# Reading a nanobody interface on a GGDEF domain protein

The target is a bacterial GGDEF domain-containing protein, and the binder is a 124-residue nanobody. Every structure here is computed, and every verdict on binding comes from a prediction about the interface, not a measurement.

Target sequence: MASTSFYEQGSKLLTPSAFEFVLDTELKRAVRSQSFLTLVVLEAAREWDGMTVTADDGTVHEVAQIIGREVRDTDLLGHTDRGTVALVLLDADFEHSTRVIDRLISRIENYEFPTALRVAVGAACYPTHAVDAETLKRQAMSRPIAQWRGGPSHDRTSDRN

Starting nanobody: QVQLQESGGGLVQAGDSLRLSCAASGRTLSSYAMGWFRQAPGKEREFVAGIKGLLEITHYADFVKGRFTISRDNVKNTVYLQMNSLKPEDTAVYYCAAARYGTGGIRESDVDYWGQGTQVTVSS

Computed backbone of the complex, before any changes:
């Protein structure tokens, strides 16, 4: 039976509380197994009448579908805030995660969204950048490793760190 | 449990600059919209500026007119308000605020956490 408390209705996106639970659980497992875990955060905003506002849920779902095609079934994806998707890459050190992230960025940059967007990605890896969930989240949100403009194909630009 | 602590207020002359800081402690607020409100004597508290997310999307009240700039250091969990070209009308208690949701600016009703406030006084 589908549950709106764990997954967002009509999707495989974890809700904010479910994502927090799963991240904590998987981080504990990574510590026990001495494996790597990378948290990736992607934020989208749209341009409207001179203002920048968070992307709507439709845009978030489109982004999530792009991500879902590029990651393993065991990797975890959540709709963690308005305009925000978070991804957990299991058993992935930062170098491996960077290659996955670059592929995600390329796919999202080349996707034709109906409206102009600003998109940013941040990431942090256990244990490279952090050893607990709160610090991992803070590090992933500390500054973007890439940001760009999406939308109709003629309006796109990119900036990567 | 989150605590917001403002600093940087004081007495200045018209035309001067001040920089307010708001340090957040407790939970990580990286997904929160952070911002500033102000309340002058006898007036309702009003939105000044907000900033959100990795994109550091900013919003300003109309009266700011490019004089104030909000910024954030997510590593330090701190939000700043650079106030330039201060006017006597800017005299108020300035409050740091954190809200999980909002488009455009931060609505007072959506604020989850408030700071204690810091006084800014601009003499003519």
């Amino acid at each position: 039976m589908a549950s709106t408390s764990f997954y967002e209705q009509g999707s495989k996106l974890l809700t904010p509380s479910a994502f927090e639970f799963v991240l904590d659980t998987e981080l504990k497992r990574a510590v026990r197994s001495q494996s790597f875990l990378t948290l990736v955060v992607l934020e989208a905003a749209r341009e409207w009448d001179g203002m920048t506002v968070t992307a709507d849920d439709g845009t978030v779902h489109e982004v999530a579908q792009i991500i879902g095609r590029e990651v393993r079934d065991t990797d975890l994806l959540g709709h963690t805030d308005r305009g925000t998707v978070a991804l957990v890459l299991l058993d992935a050190d930062f170098e491996h995660s960077t290659r996955v992230i670059d592929r995600l960025i390329s796919r999202i940059e080349n996707y034709e969204f109906p409206t102009a967007l600003r998109v940013a990605v941040g990431a942090a890896c256990y244990p490279t950048h952090a050893v607990d969930a709160e610090t991992l989240k803070r590090q992933a949100m500390s500054r973007p490793i890439a940001q760009w403009r999406g939308g109709p194909s003629h309006d796109r630009t990119s900036d990567r760190n | 449990q989150v605590q917001l602590q403002e600093s940087g207020g004081g007495l200045v002359q018209a035309g001067d600059s001040l920089r307010l800081s708001c340090a957040a402690s407790g939970r990580t607020l990286s997904s929160y919209a952070m911002g500033w409100f102000r309340q002058a004597p006898g007036k309702e508290r009003e939105f000044v500026a907000g900033i959100k997310g990795l994109l550091e999307i900013t919003h300003y009240a109309d009266f700011v007119k490019g004089r104030f700039t909000i910024s954030r250091d997510n590593v330090k969990n701190t939000v700043y308000l650079q106030m330039n070209s201060l006017k006597p009308e800017d005299t108020a208690v300035y409050y740091c605020a954190a809200a999980r949701y909002g488009t455009g600016g931060i609505r007072e009703s959506d604020v989850d956490y408030w700071g204690q406030g810091t006084q800014v006084t601009v003499s003519s």

Residues are numbered sequentially along each chain, without an antibody numbering scheme.

The starting design sits mostly on its CDR2 loop. Its Leu54 and Leu55 lie against the target's strands around Ala120, and both make backbone hydrogen bonds to target Glu43. Nearby, binder Ile57 rests on target Ala45 and Thr52. In CDR1, Thr28 hydrogen-bonds to target Glu134 and Arg138, while Ser30 touches target Met141.

Each trial is compared with the reference, the best design so far. All changes are to the nanobody.

## CDR2 and the target's strands

Trial 1. Does L55F hurt binding?

Prediction: yes, it does. Leu55 nestles against target Glu43, Ala44, Ala45, Arg118, Val119 and Ala120. With phenylalanine there, the nanobody has no reliable modelled pose. Both side chains are hydrophobic, so the likely problem is shape: a broad, rigid ring may not fit where branched leucine does.

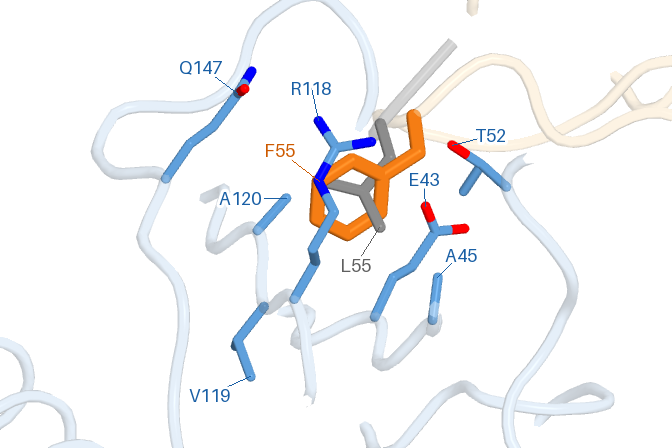
L55F near target Glu43, Arg118 and Ala120, with the old side chain in gray, the new one in orange and target residues in blue. Each close-up shows one of several predicted models, with close polar atoms joined by dashes; the text follows the consensus of the predictions, so the two can differ.

Trial 2. Is S30W+G53N+L55T+I57H likely to make the nanobody stickier?

Prediction: no, likely less sticky. In the reference, Ser30 touches target Met141, Gly53 grazes Glu43 and Met141, and Leu55 and Ile57 cover the strands. The variant cannot be placed with confidence. Making both of those hydrophobic residues more polar could cost packing, but no single change can take the blame.

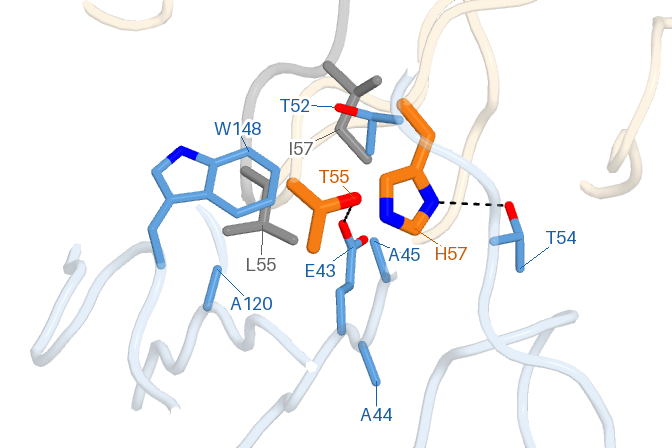
L55T and I57H beside target Glu43, Ala45, Thr52 and Ala120.

## Around the target's Asp81–Arg82 loop

Trial 3. Does R100H+T103E+G104A+D110E make a better binder?

Prediction: yes, it does. In CDR3, Thr103 only skims target Thr54 and Arg82. Its replacement, Glu103, hydrogen-bonds to Thr54 and forms a salt bridge with Arg82, as suits a longer, negative side chain. His100, Ala104 and Glu110 hold no steady contacts. Glu103 is the plausible contributor, though it is not tested alone. All four changes enter the reference.

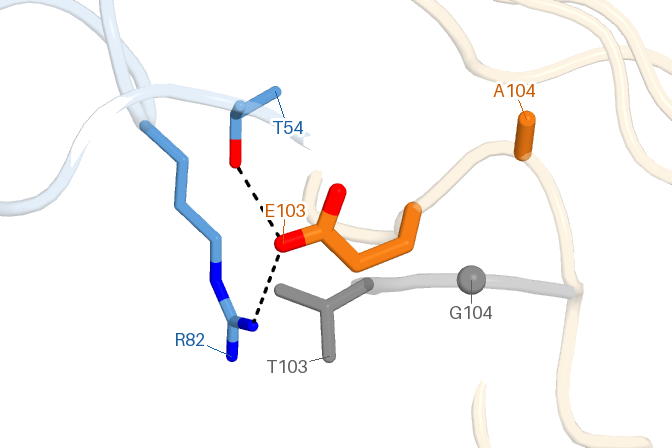
T103E and G104A with target Thr54 and Arg82.

Trial 4. Does K52G hurt binding?

Prediction: yes, badly. The nanobody's Lys52, in CDR2, leans on target Thr54 and forms a salt bridge with Asp81. Glycine has no side chain to do either job, and no convincing pose emerges. This design seems to rely on the lysine.

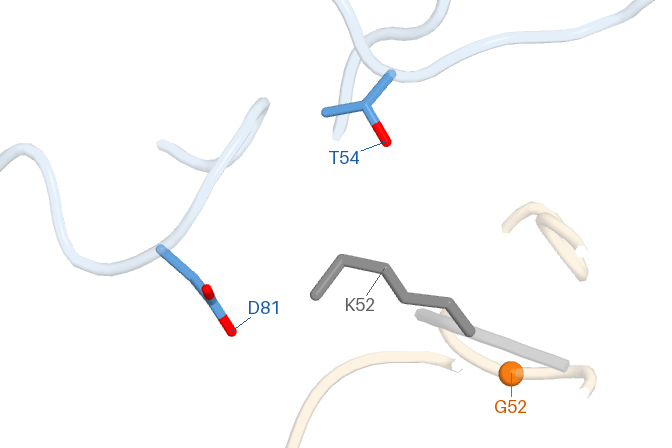
K52G with target Thr54 and Asp81.

Trial 5. Is E103H likely to make the nanobody stickier?

Prediction: no, likely less sticky. Histidine keeps neither the hydrogen bond to target Thr54 nor the salt bridge to Arg82, and binder Leu55 also slips off target Ala45. Shorter and mostly neutral, histidine is a poor partner for arginine, which supports the idea that the glutamate matters.

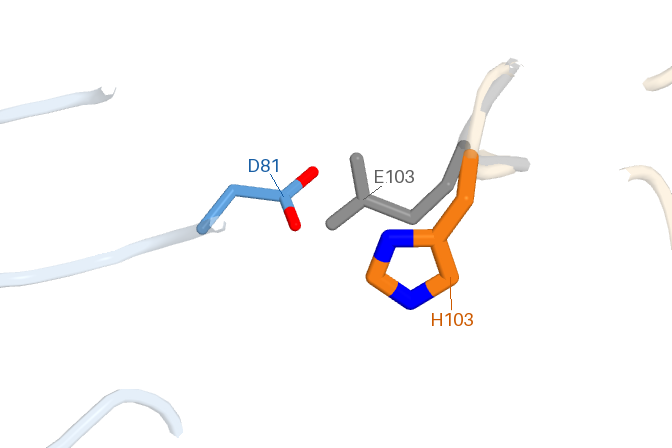
E103H near target Asp81.

## Across the three CDR loops

Trial 6. Does E56D make a better binder?

Prediction: no, it's about the same. The change shortens a CDR2 side chain while keeping its negative charge, and neither version holds a steady contact with the target. Neighboring Leu55 loses touch with target Ala44 and Ala45 at no evident cost. The reference keeps Glu56.

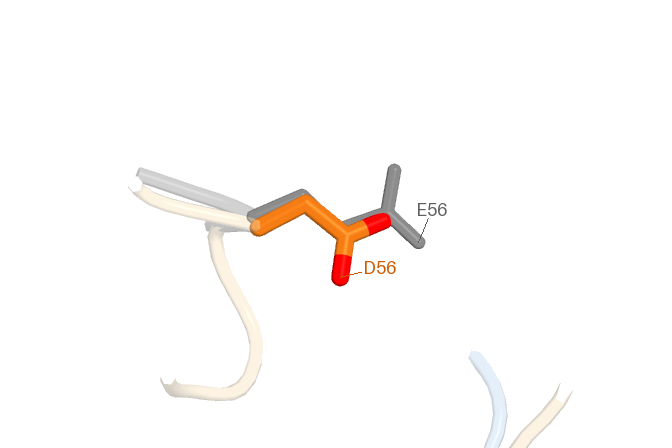
E56D, with no target residue close enough to draw.

Trial 7. Does K52G+Y101G hurt binding?

Prediction: yes, severely. Lys52 again gives up its salt bridge to target Asp81, while Tyr101 in CDR3 loses a ring that brushes target Pro16, Thr80, Asp81 and Arg82. The pose becomes uncertain. K52G alone is already very costly, so this says little about the tyrosine.

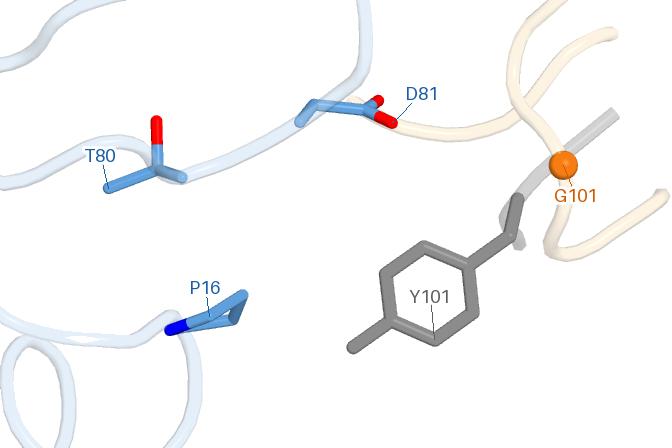
Y101G near target Pro16, Thr80 and Asp81.

Trial 8. Is R27F likely to make the nanobody stickier?

Prediction: no, likely unchanged. Arg27 in CDR1 makes only glancing contact with target Glu134, and phenylalanine finds no lasting partner. The position appears too peripheral for charge or ring packing to count. The reference keeps Arg27.

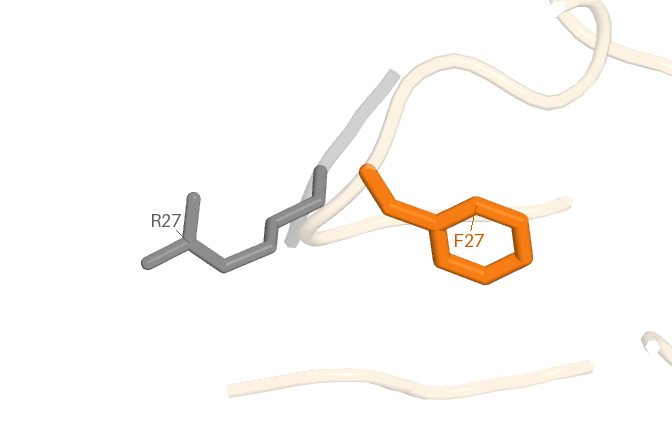
R27F, with no target residue in drawing range.

Trial 9. Does K52G+E56D make a better binder?

Prediction: yes, it does. Separately, on this same reference, K52G is far worse and E56D is neutral. Together they shift the pose. The lysine's salt bridge to target Asp81 disappears, Gly52 grazes target Glu43, and Asp56 grazes target Thr52.

The gains lie elsewhere in CDR2. Leu54 reaches target Gly122, Ile57 packs against Glu43, and Thr58 forms a backbone-to-backbone hydrogen bond with target Thr52. Meanwhile, Thr28 loses its bond to target Glu134, Ser30 leaves Met141 and Leu55 leaves Ala44. Perhaps glycine's flexibility and the shorter acid jointly let the loop settle differently, though their own contacts don't explain it. The pair joins the reference.

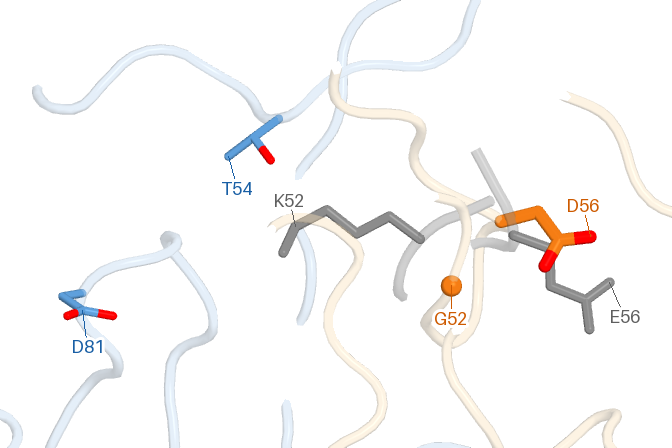
K52G and E56D with target Thr54 and Asp81.

## CDR3 and the target's helix

Trial 10. Does D56E+I57S+H100R+Y101R hurt binding?

Prediction: yes, by a wide margin. In the shifted reference, Ile57 covers target Glu43, Ala45 and Val53. His100 hydrogen-bonds to target Glu134, and Tyr101 hydrogen-bonds to Glu20 while lying against Arg82 and Lys137. The variant has no dependable pose. It trims a hydrophobic side chain, adds arginines near positive target residues and separates Gly52 from its partner Asp56. Any of these could be responsible.

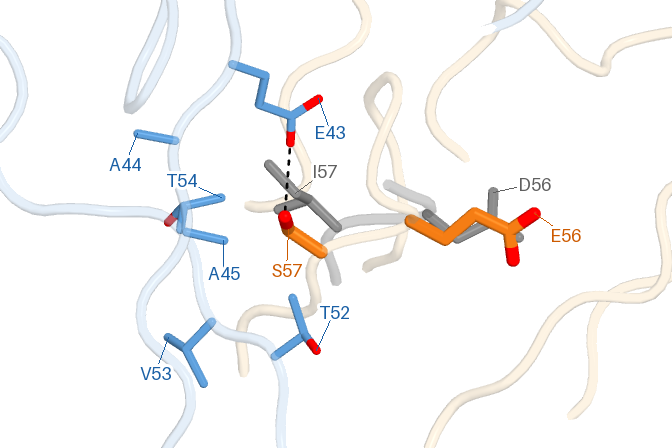
I57S and D56E near target Glu43, Ala45, Thr52 and Val53.

Trial 11. Is H100R alone likely to make the nanobody stickier?

Prediction: no, likely far less sticky. His100's hydrogen bond and packing with target Glu134 are lost, and the arginine ends up close to target Arg138, on the helix. Repulsion between like charges is a reasonable explanation. The starting design also has Arg100, but there it only grazes target Asp81, so the clash probably depends on the pose.

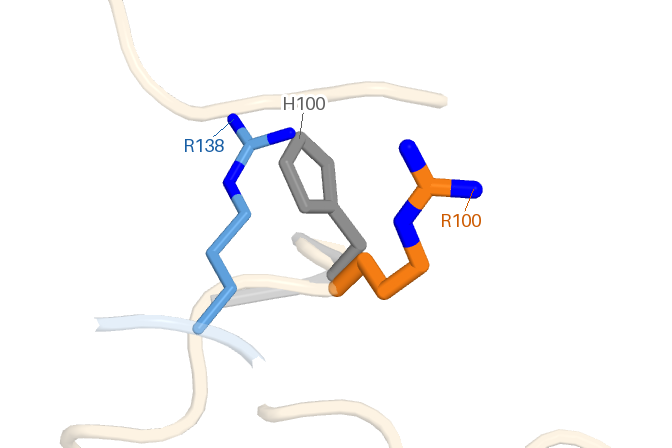
H100R beside target Arg138.

## Along CDR2 and its surroundings

Trial 12. Does L55F make a better binder in the shifted pose?

Prediction: no, a much worse one. Leu55 still bonds to target Glu43 through its backbone and packs against Glu43, Arg118, Val119 and Ala120. Phenylalanine again leaves the complex without a trustworthy model, suggesting that the shift opens no room for a ring.

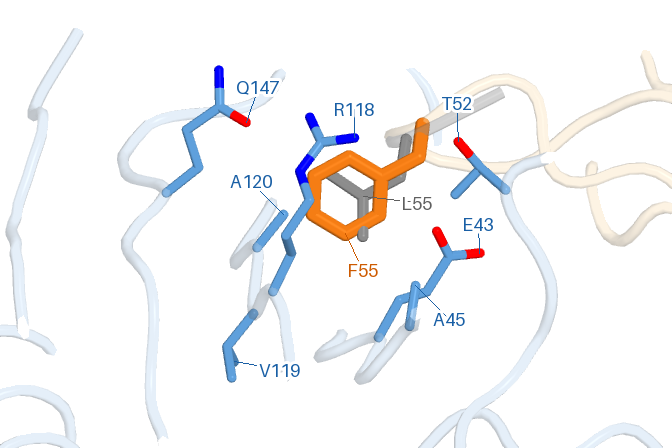
L55F among target Glu43, Arg118, Val119 and Ala120.

Trial 13. Does T58W hurt binding?

Prediction: no, it helps. Thr58 hydrogen-bonds to the backbone of target Thr52 through both its side chain and its own backbone. Tryptophan gives up the side-chain bond, keeps the backbone pairing and lays its ring on target Met51 and Thr52. Methionine is a good partner for an aromatic ring, so the added packing plausibly outweighs the lost bond.

CDR3 adjusts too. His100 gains a backbone hydrogen bond to target Arg138, and Tyr101 moves from target Arg82 and Lys137 onto Arg138 and Ser142. In CDR2, Leu54 lets go of target Gly122. Trp58 enters the reference.

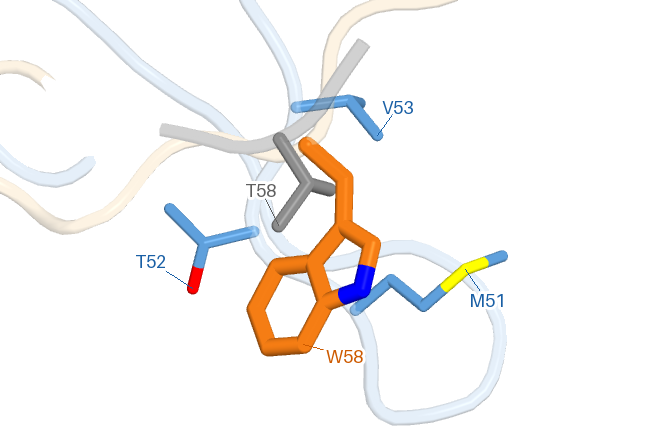
T58W with target Met51, Thr52 and Val53.

Trial 14. Is L54R+L55W likely to make the nanobody stickier?

Prediction: no, likely much less sticky. Leu54 sits in a largely nonpolar patch that includes target Ala120, Val121, Met141 and Pro144, with Leu55 next door on the strands. No clear pose survives the swap. Arginine would bring charge into that patch, near target Arg143, and tryptophan is bulkier still than phenylalanine. Either could be the cause.

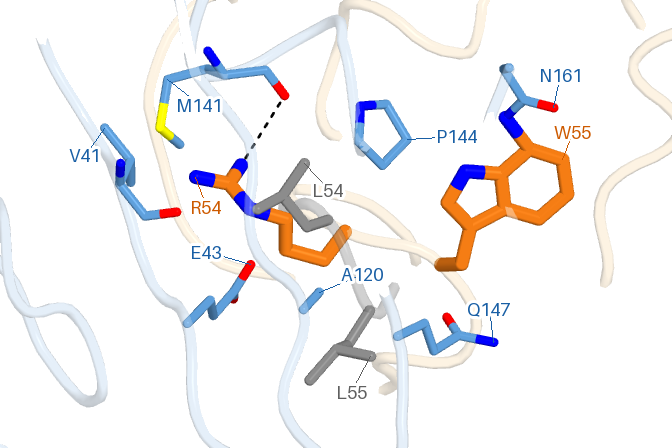
L54R and L55W near target Glu43, Ala120, Met141 and Pro144.

Trial 15. Does L55F+Y101K+G105Y+E110D make a better binder?

Prediction: no, a far worse one. In the reference, Tyr101 rests on the target's helix, Gly105 makes a backbone hydrogen bond to Arg82, and Glu110 forms a salt bridge with Arg82 and a backbone hydrogen bond to Arg138. The variant's placement is unresolved. Lysine near target Arg138, bulk at 105 or a shorter acid at 110 might each interfere, but L55F already does harm on its own in earlier designs.

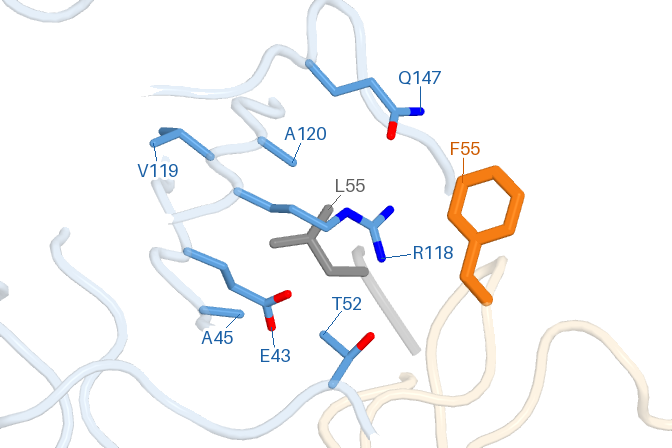
L55F near target Glu43, Ala45, Arg118 and Ala120.

Trial 16. Does D56N hurt binding?

Prediction: yes, greatly. Asparagine is about the size of aspartate but uncharged, and both merely brush target Thr52. The contacts don't account for the drop. Since Gly52 also fares badly alongside Glu56, this version of the loop may need both aspartate's charge and its short reach.

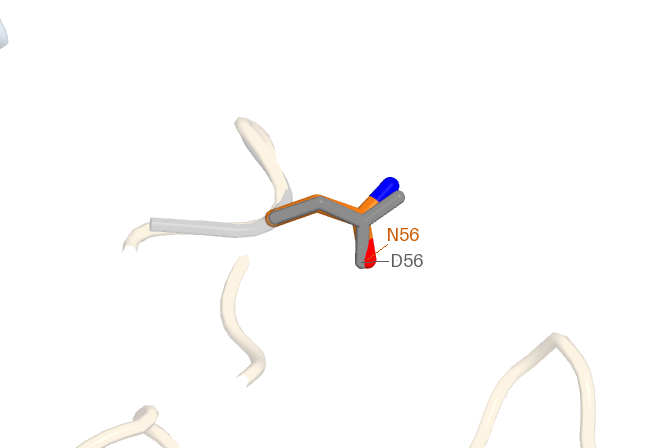
D56N, with no target residue near enough to show.

## What this target wants

The best design overall comes from trial 13 and carries K52G+E56D+T58W+R100H+T103E+G104A+D110E. Its modelled interface is confident, and it is predicted to bind far better than the starting design.

Final nanobody: QVQLQESGGGLVQAGDSLRLSCAASGRTLSSYAMGWFRQAPGKEREFVAGIGGLLDIWHYADFVKGRFTISRDNVKNTVYLQMNSLKPEDTAVYYCAAAHYGEAGIRESEVDYWGQGTQVTVSS

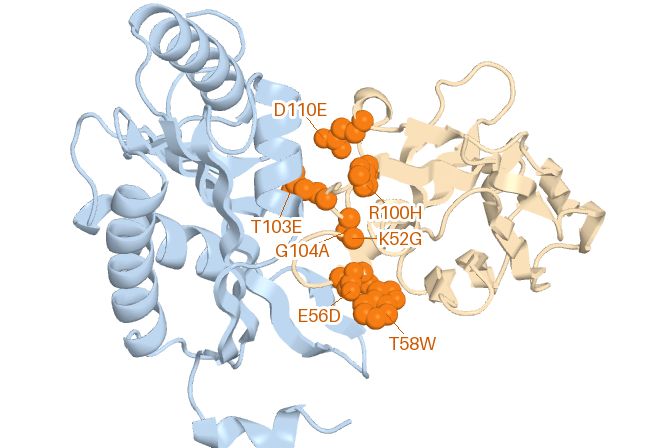
The whole final complex, with the target in pale blue, the nanobody in pale orange and side chains that differ from the start as orange spheres.

Against the target's strands, the predictions favor aliphatic side chains in CDR2: Leu54 and Leu55 around target Ala120, with their backbones bonded to Glu43, and Ile57 on target Ala45 and Val53. A large aromatic suits position 58, over target Met51 and Thr52. Gly52 and Asp56 are favored as a pair, despite hardly touching the target.

In CDR3, the predictions favor acids facing the target's arginines. Glu103 and Glu110 form salt bridges with target Arg82, and Asp112 with Arg138. His100 and Tyr101 also meet Arg138, while Gly105's backbone bonds to Arg82. Binder Arg107 pairs with target Asp81 despite lying near Arg82, so a positive charge seems tolerable where it has an acidic partner.

The predictions argue against a ring at 55, histidine at 103, arginine at 100 in the shifted pose, and glycine at 52 without aspartate at 56.